# A nanobody against a Pseudomonas CdiI immunity protein

The site on this Pseudomonas CdiI immunity protein domain-containing protein poses a mixed chemical problem. Its helices present hydrophobic side chains among lysines and other polar groups, so a binder must cover the nonpolar surface without leaving buried charges unpaired.

Target sequence: MNKPLTELQQFFGAYFNQDWTEEYSSADEVIDSFLQDSSKDVIISVKKEILELINSYTNESDLQENLLYEQYCYYYYSHQWPSGLLWLSHIMKKFDKYLNTMKF

Starting nanobody: QVQLVESGGGLVQAGGSLRLSCGASGTIGKILIMGWYRQASGKQRELVASILITGLLLYADSVKGRFTISRDNAKNTVYLQMNSLKPEDTAVYYCKAEILRDLRLLEYWGQGTQVTVSS

In silico complex, binder last:
Amino acid sequence: MNKPLTELQQFFGAYFNQDWTEEYSSADEVIDSFLQDSSKDVIISVKKEILELINSYTNESDLQENLLYEQYCYYYYSHQWPSGLLWLSHIMKKFDKYLNTMKF
Amino acid sequence: QVQLVESGGGLVQAGGSLRLSCGASGTIGKILIMGWYRQASGKQRELVASILITGLLLYADSVKGRFTISRDNAKNTVYLQMNSLKPEDTAVYYCKAEILRDLRLLEYWGQGTQVTVSS
Repeated sequence: MNKPLTELQQFFGAYFNQDWTEEYSSADEVIDSFLQDSSKDVIISVKKEILELINSYTNESDLQENLLYEQYCYYYYSHQWPSGLLWLSHIMKKFDKYLNTMKF
Repeated sequence: QVQLVESGGGLVQAGGSLRLSCGASGTIGKILIMGWYRQASGKQRELVASILITGLLLYADSVKGRFTISRDNAKNTVYLQMNSLKPEDTAVYYCKAEILRDLRLLEYWGQGTQVTVSS
């Protein structure tokens, strides 16, 4: 039986699926779409999981494998980013900017 | 709070060498990225070199082969060894750290240190 997907798996699997380039022209466009579609609580949950991932992996190869095979992310970030850490940090900066613009 | 303190700048003749140091102090969480940026008069600040917690080293094309970034984890200090210096390397050099603390990604900058390379 299937276990429930994490918020991070749902983000990466739904937005960075195998066919994501048919709908989006860039990874930043995908991230922006997720932010626009999502509640504050979902964004915060995904952010926490990304930070936990950053904290857990100190090896680039292991991080790359995790993103593809465990988190279902089909964006090949190495074409634009020299490391997964830098790409994940970029995502965090976009999340923080968006969260700072949300009204309370 | 985290403070970054740079040292090692100065005046040097072209072809010479300098070694910059940047020590991090304060309530330090987990340092993910440390690196050096530089800003020449009238220009935008640019990345010179970074070292990631993973051990990955990144260099601007203009300094590859001449500059070496390294780290002493015990001292929370990053170094920039600058060899074969050129007048084009003249700039204020800033240390930057990206730090994970309390599930927040925080950015800190040093005050900068002047490097002047005379011909």

All structures here are computer models, and the effects on binding are predicted from them rather than measured. Numbering is sequential along each chain, not by an antibody scheme.

At the start, binder leucines 32, 52, 58, 100, 103 and 105 supply most of the packing. Binder K30 hydrogen-bonds to target N55, and binder E98 pairs with target K93. Each mutant is compared with the template, the best design so far.

## 1. L100F

L100F in CDR3 weakens the modelled interaction. The leucine rests against target L51 and N55, whereas the mutant cannot be placed reliably. A rigid ring may fit this space poorly, and leucine stays.

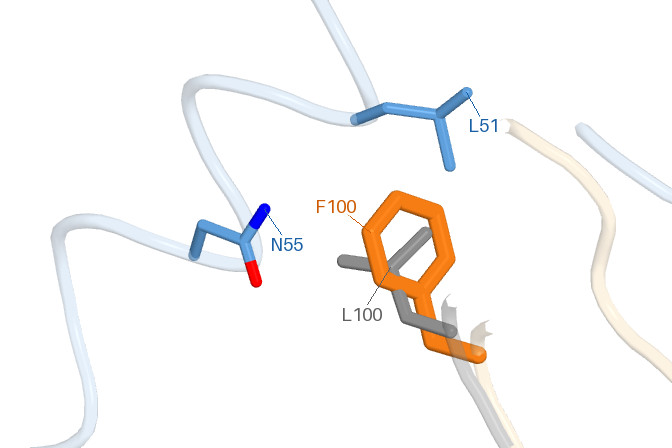
Binder L100F near target L51 and N55, with the old side chain gray, the new one orange and target residues blue. These views use one predicted model apiece and draw its polar contacts as dashes; a bond that most other predictions lack is treated as absent in the text.

## 2. K30T

With K30T in CDR1, the modelled interaction gets weaker. The lysine hydrogen-bonds to both the backbone and side chain of target N55. Threonine is probably too short to do so, although the mutant's position is uncertain. The template keeps K30.

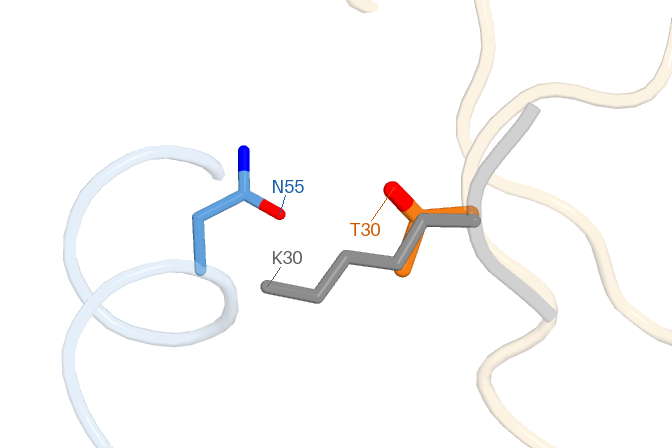
Binder K30T beside target N55.

## 3. T54S

T54S in CDR2 strengthens the modelled interaction and enters the template. Threonine sits against target T58, which serine only grazes. Elsewhere, binder I33 gains contact with target L85, and binder L105 with target M92. Removing a methyl group may let the nanobody settle closer to these hydrophobic residues.

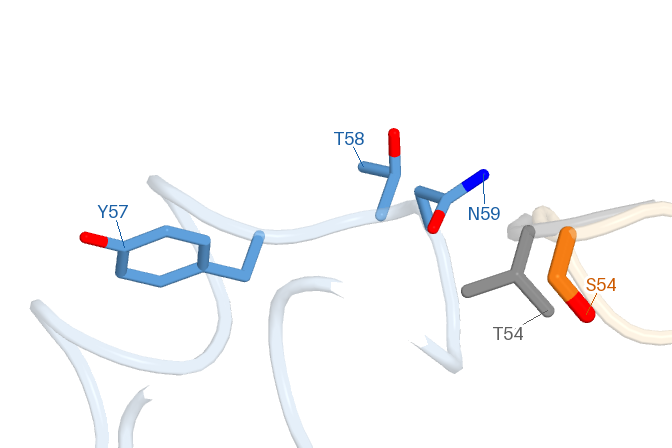
Binder T54S with target Y57, T58 and N59.

## 4. L103I

The modelled interaction becomes much weaker with L103I in CDR3, and the mutation is dropped. Leucine lies across target K48, L51 and E52, while the mutant has no dependable binding geometry. The two side chains are the same size, which suggests that shape matters here.

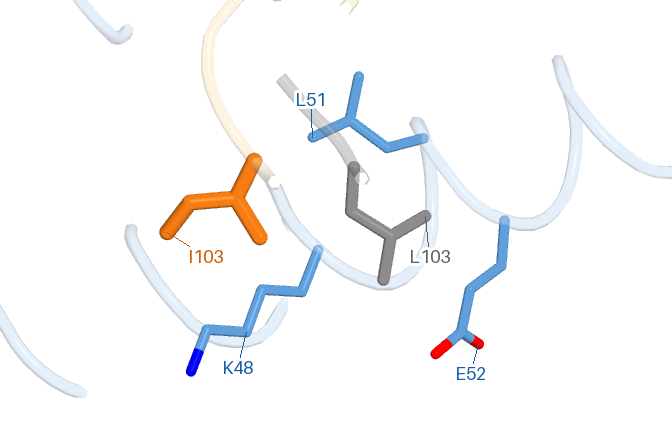
Binder L103I with target K48, L51 and E52.

## 5. L105Y and E107N

Together, L105Y and E107N in CDR3 greatly weaken the modelled interaction. In the template, L105 contacts target L51, S89 and M92, and E107 forms a salt bridge with target K93. The mutant's contacts are unresolved. Added bulk, lost charge or both could be responsible, and neither mutation is kept.

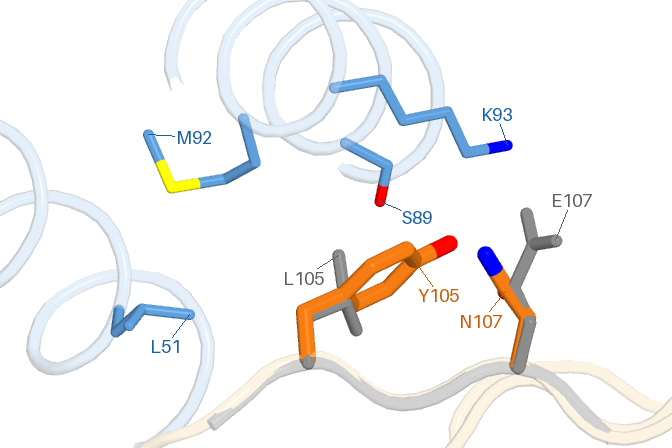
Binder L105Y and E107N, laid onto the template's pose, with target L51, S89, M92 and K93.

## 6. L103Y and E107N

Pairing L103Y with E107N also leaves the modelled interaction far weaker. The mutations replace the leucine covering target K48, L51 and E52 and remove the charge facing target K93. No trustworthy arrangement emerges, and the template stands. E107N is common to both double mutants, but its own effect is not isolated.

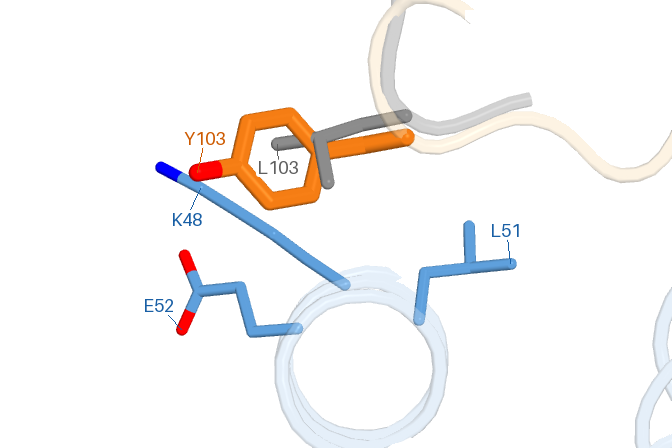
Binder L103Y, laid onto the template's pose, with target K48, L51 and E52.

## 7. L58F

L58F in CDR2 sharply weakens the modelled interaction and is discarded. Leucine meets P82 in a target loop. Aromatic rings often stack well on proline, yet this mutant finds no clear placement, perhaps because there is too little room.

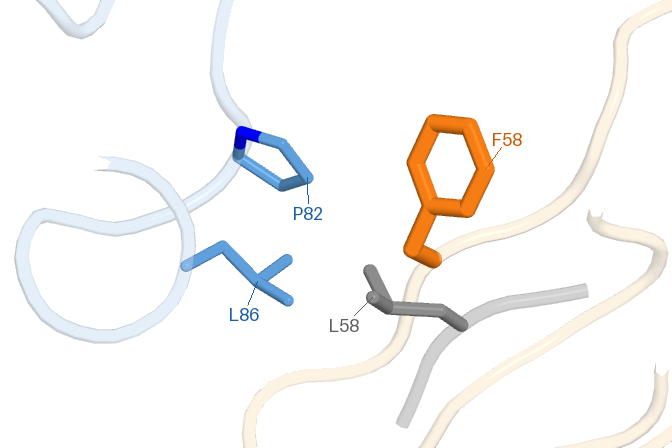
Binder L58F near target P82 and L86.

## 8. R104S

The modelled interaction gets stronger with R104S in CDR3, which is carried forward. Arginine only brushes target L51, and serine makes no consistent contact in this model, so direct contacts do not explain the gain. Removing a large cation near a lysine-rich surface may help.

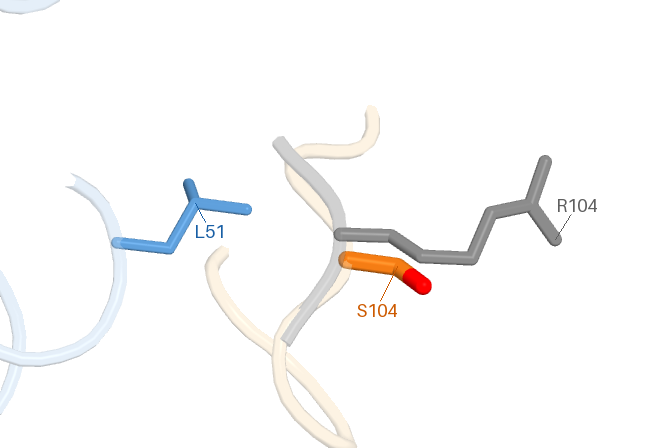
Binder R104S near target L51.

## 9. L105I

L105I makes the modelled interaction much weaker, so the template is unchanged. Leucine contacts target M92, and isoleucine reaches both S89 and M92. Binder E107 gains a salt bridge to target K93 that the current template lacks, while binder L103 loses target E52. These mixed changes do not account for so large a drop.

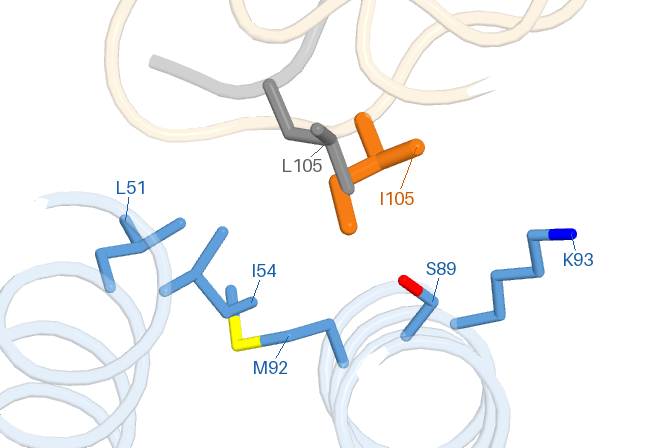
Binder L105I with target L51, I54, S89, M92 and K93.

## 10. I33Y and S54Q

Combining I33Y in CDR1 with S54Q in CDR2 gives a far weaker modelled interaction, and both are set aside. Binder I33 leans on target L85, and binder S54 skims target T58. Either larger replacement could crowd the interface, but the mutant's structure is too uncertain to tell.

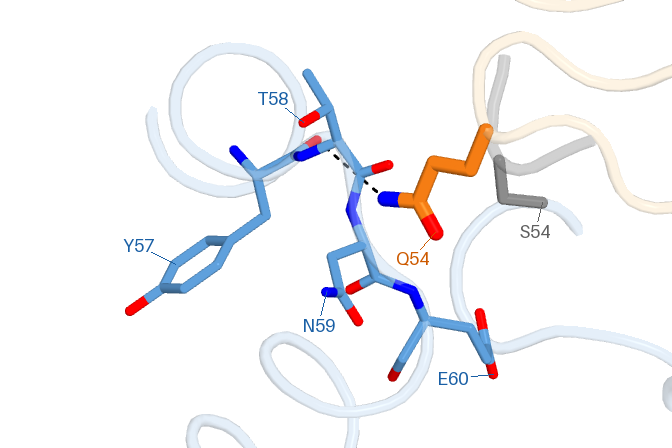
Binder S54Q with target Y57, T58, N59 and E60.

## 11. L52I

After L52I in CDR2, the modelled interaction is much weaker. Leucine nestles against target L85 and L86, whereas the mutant cannot be positioned with confidence. Moving the branch closer to the backbone plausibly spoils that fit. L52 remains.

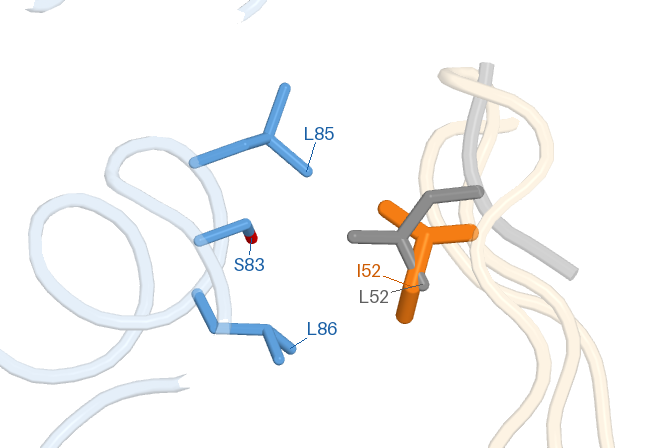
Binder L52I with target S83, L85 and L86.

## 12. L103W

L103W greatly weakens the modelled interaction and is not retained. Leucine touches target L51 and E52 in this template, and tryptophan touches K48 as well. The contacts alone do not explain the loss, though it fits a preference for leucine's shape at this position.

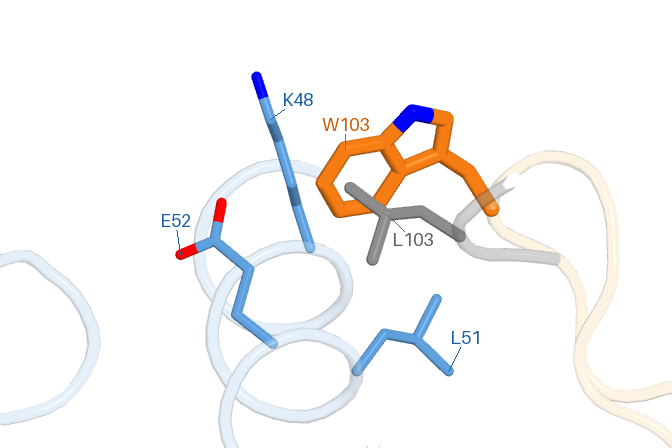
Binder L103W with target K48, L51 and E52.

## 13. L100M

L100M yields a stronger modelled interaction and joins the template. Methionine keeps leucine's contacts with target I54 and N55 and adds target L51, which binder L105 now also meets. A flexible, unbranched chain may follow this helix better than either leucine or phenylalanine.

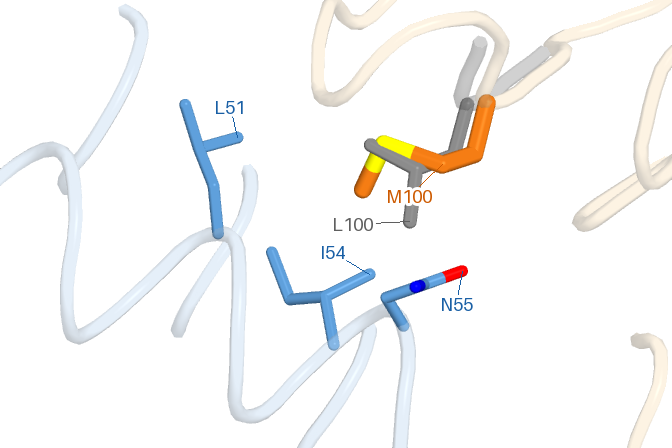
Binder L100M with target L51, I54 and N55.

## 14. L105I and E107D

With L105I and E107D, the modelled interaction gets stronger, and both are adopted. Binder position 105 keeps target L51 and M92 and trades target I54 for S89. D107 forms a salt bridge with target K93, where E107 has no stable partner in the template.

The effects spread. Binder E98 gains a hydrogen bond to target S89 and a salt bridge to K93, and the backbone of binder L103 bonds to target K47. In exchange, L103 loses target E52, and binder K30 loses its bond to the target N55 backbone.

L105I alone is strongly unfavorable in mutant 9, so its effect appears to depend on context. The shorter acid, the intervening L100M or both may matter, and no mutant separates them.

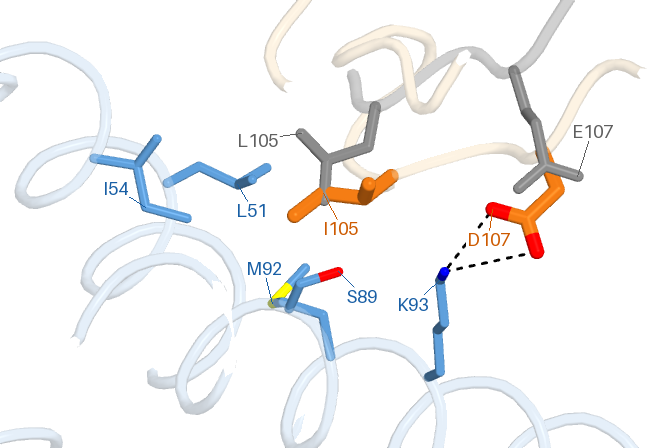
Binder L105I and E107D with target L51, I54, S89, M92 and K93.

## 15. I53F

I53F in CDR2 weakens the modelled interaction, and isoleucine stays. Phenylalanine preserves the contact with target T58 and extends to target L85, but binder L32 loses its own contact with L85. The ring may be displacing a useful neighbor.

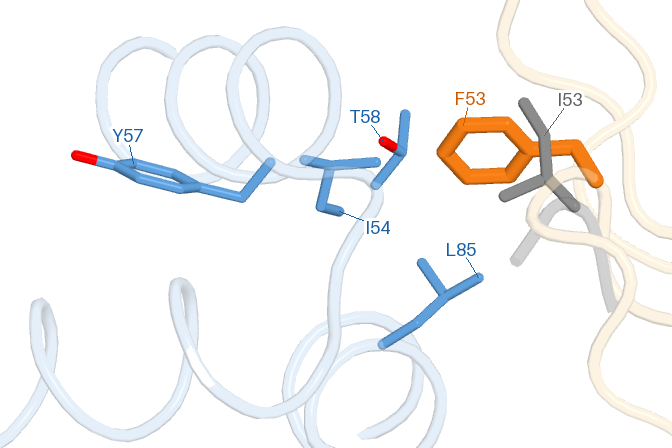
Binder I53F with target I54, Y57, T58 and L85.

## 16. L56F and D107P

A much weaker modelled interaction follows from L56F in CDR2 with D107P in CDR3, and neither is kept. Binder L56 lies at the fringe of target P82 and S83, and phenylalanine sits more firmly on P82. Proline removes the salt bridge to target K93, and binder E98 loses its hydrogen bond to target S89.

New hydrogen bonds, from binder K30 to the target N55 backbone and from binder S104 to target K47, do not compensate. Lost charge and a constrained backbone are plausible causes, but L56F may also contribute.

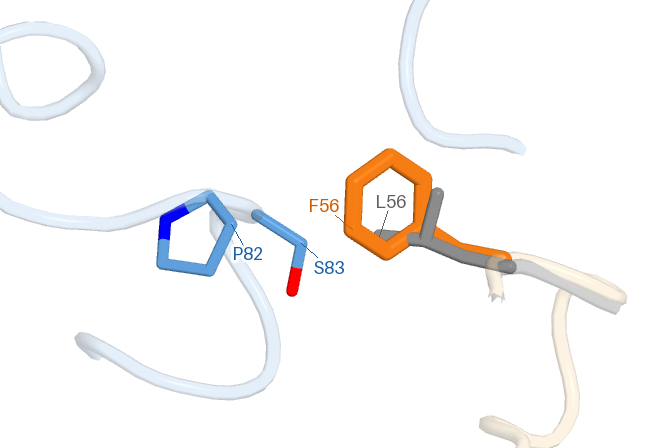
Binder L56F near target P82 and S83.

## What this target wants

The best design is mutant 14, which carries T54S, L100M, R104S, L105I and E107D. Its modelled interaction is far stronger than the starting design's, and its interface is predicted with confidence.

Final sequence: QVQLVESGGGLVQAGGSLRLSCGASGTIGKILIMGWYRQASGKQRELVASILISGLLLYADSVKGRFTISRDNAKNTVYLQMNSLKPEDTAVYYCKAEIMRDLSILDYWGQGTQVTVSS

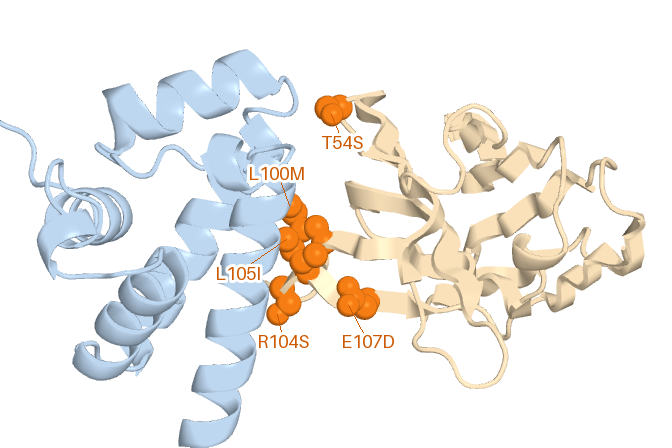
The whole final complex, with the target pale blue, the binder pale orange and side chains that differ from the start as orange spheres.

The predictions favor closely fitted, nonaromatic hydrophobic side chains. In CDR3, flexible M100, L103 and I105 surround target L51, with I105 favored only in the design that also has M100 and D107. Binder L32, I33 and L52 gather on target L85, while binder I53 and L58 cover target T58 and P82, respectively.

Around this core, the models favor acids at binder 98 and 107 facing target K93, and a long hydrogen-bond donor at binder 30 for target N55. Small serines suit binder 54 and 104, the latter bonding to target D96 in the final model.

The predictions argue against adding aromatic bulk, since every mutant that does so fares worse, though some carry a second mutation. They also disfavor isoleucine at binder 52 and 103. Removing the acid at binder 107 looks risky too, although that evidence comes only from double mutants.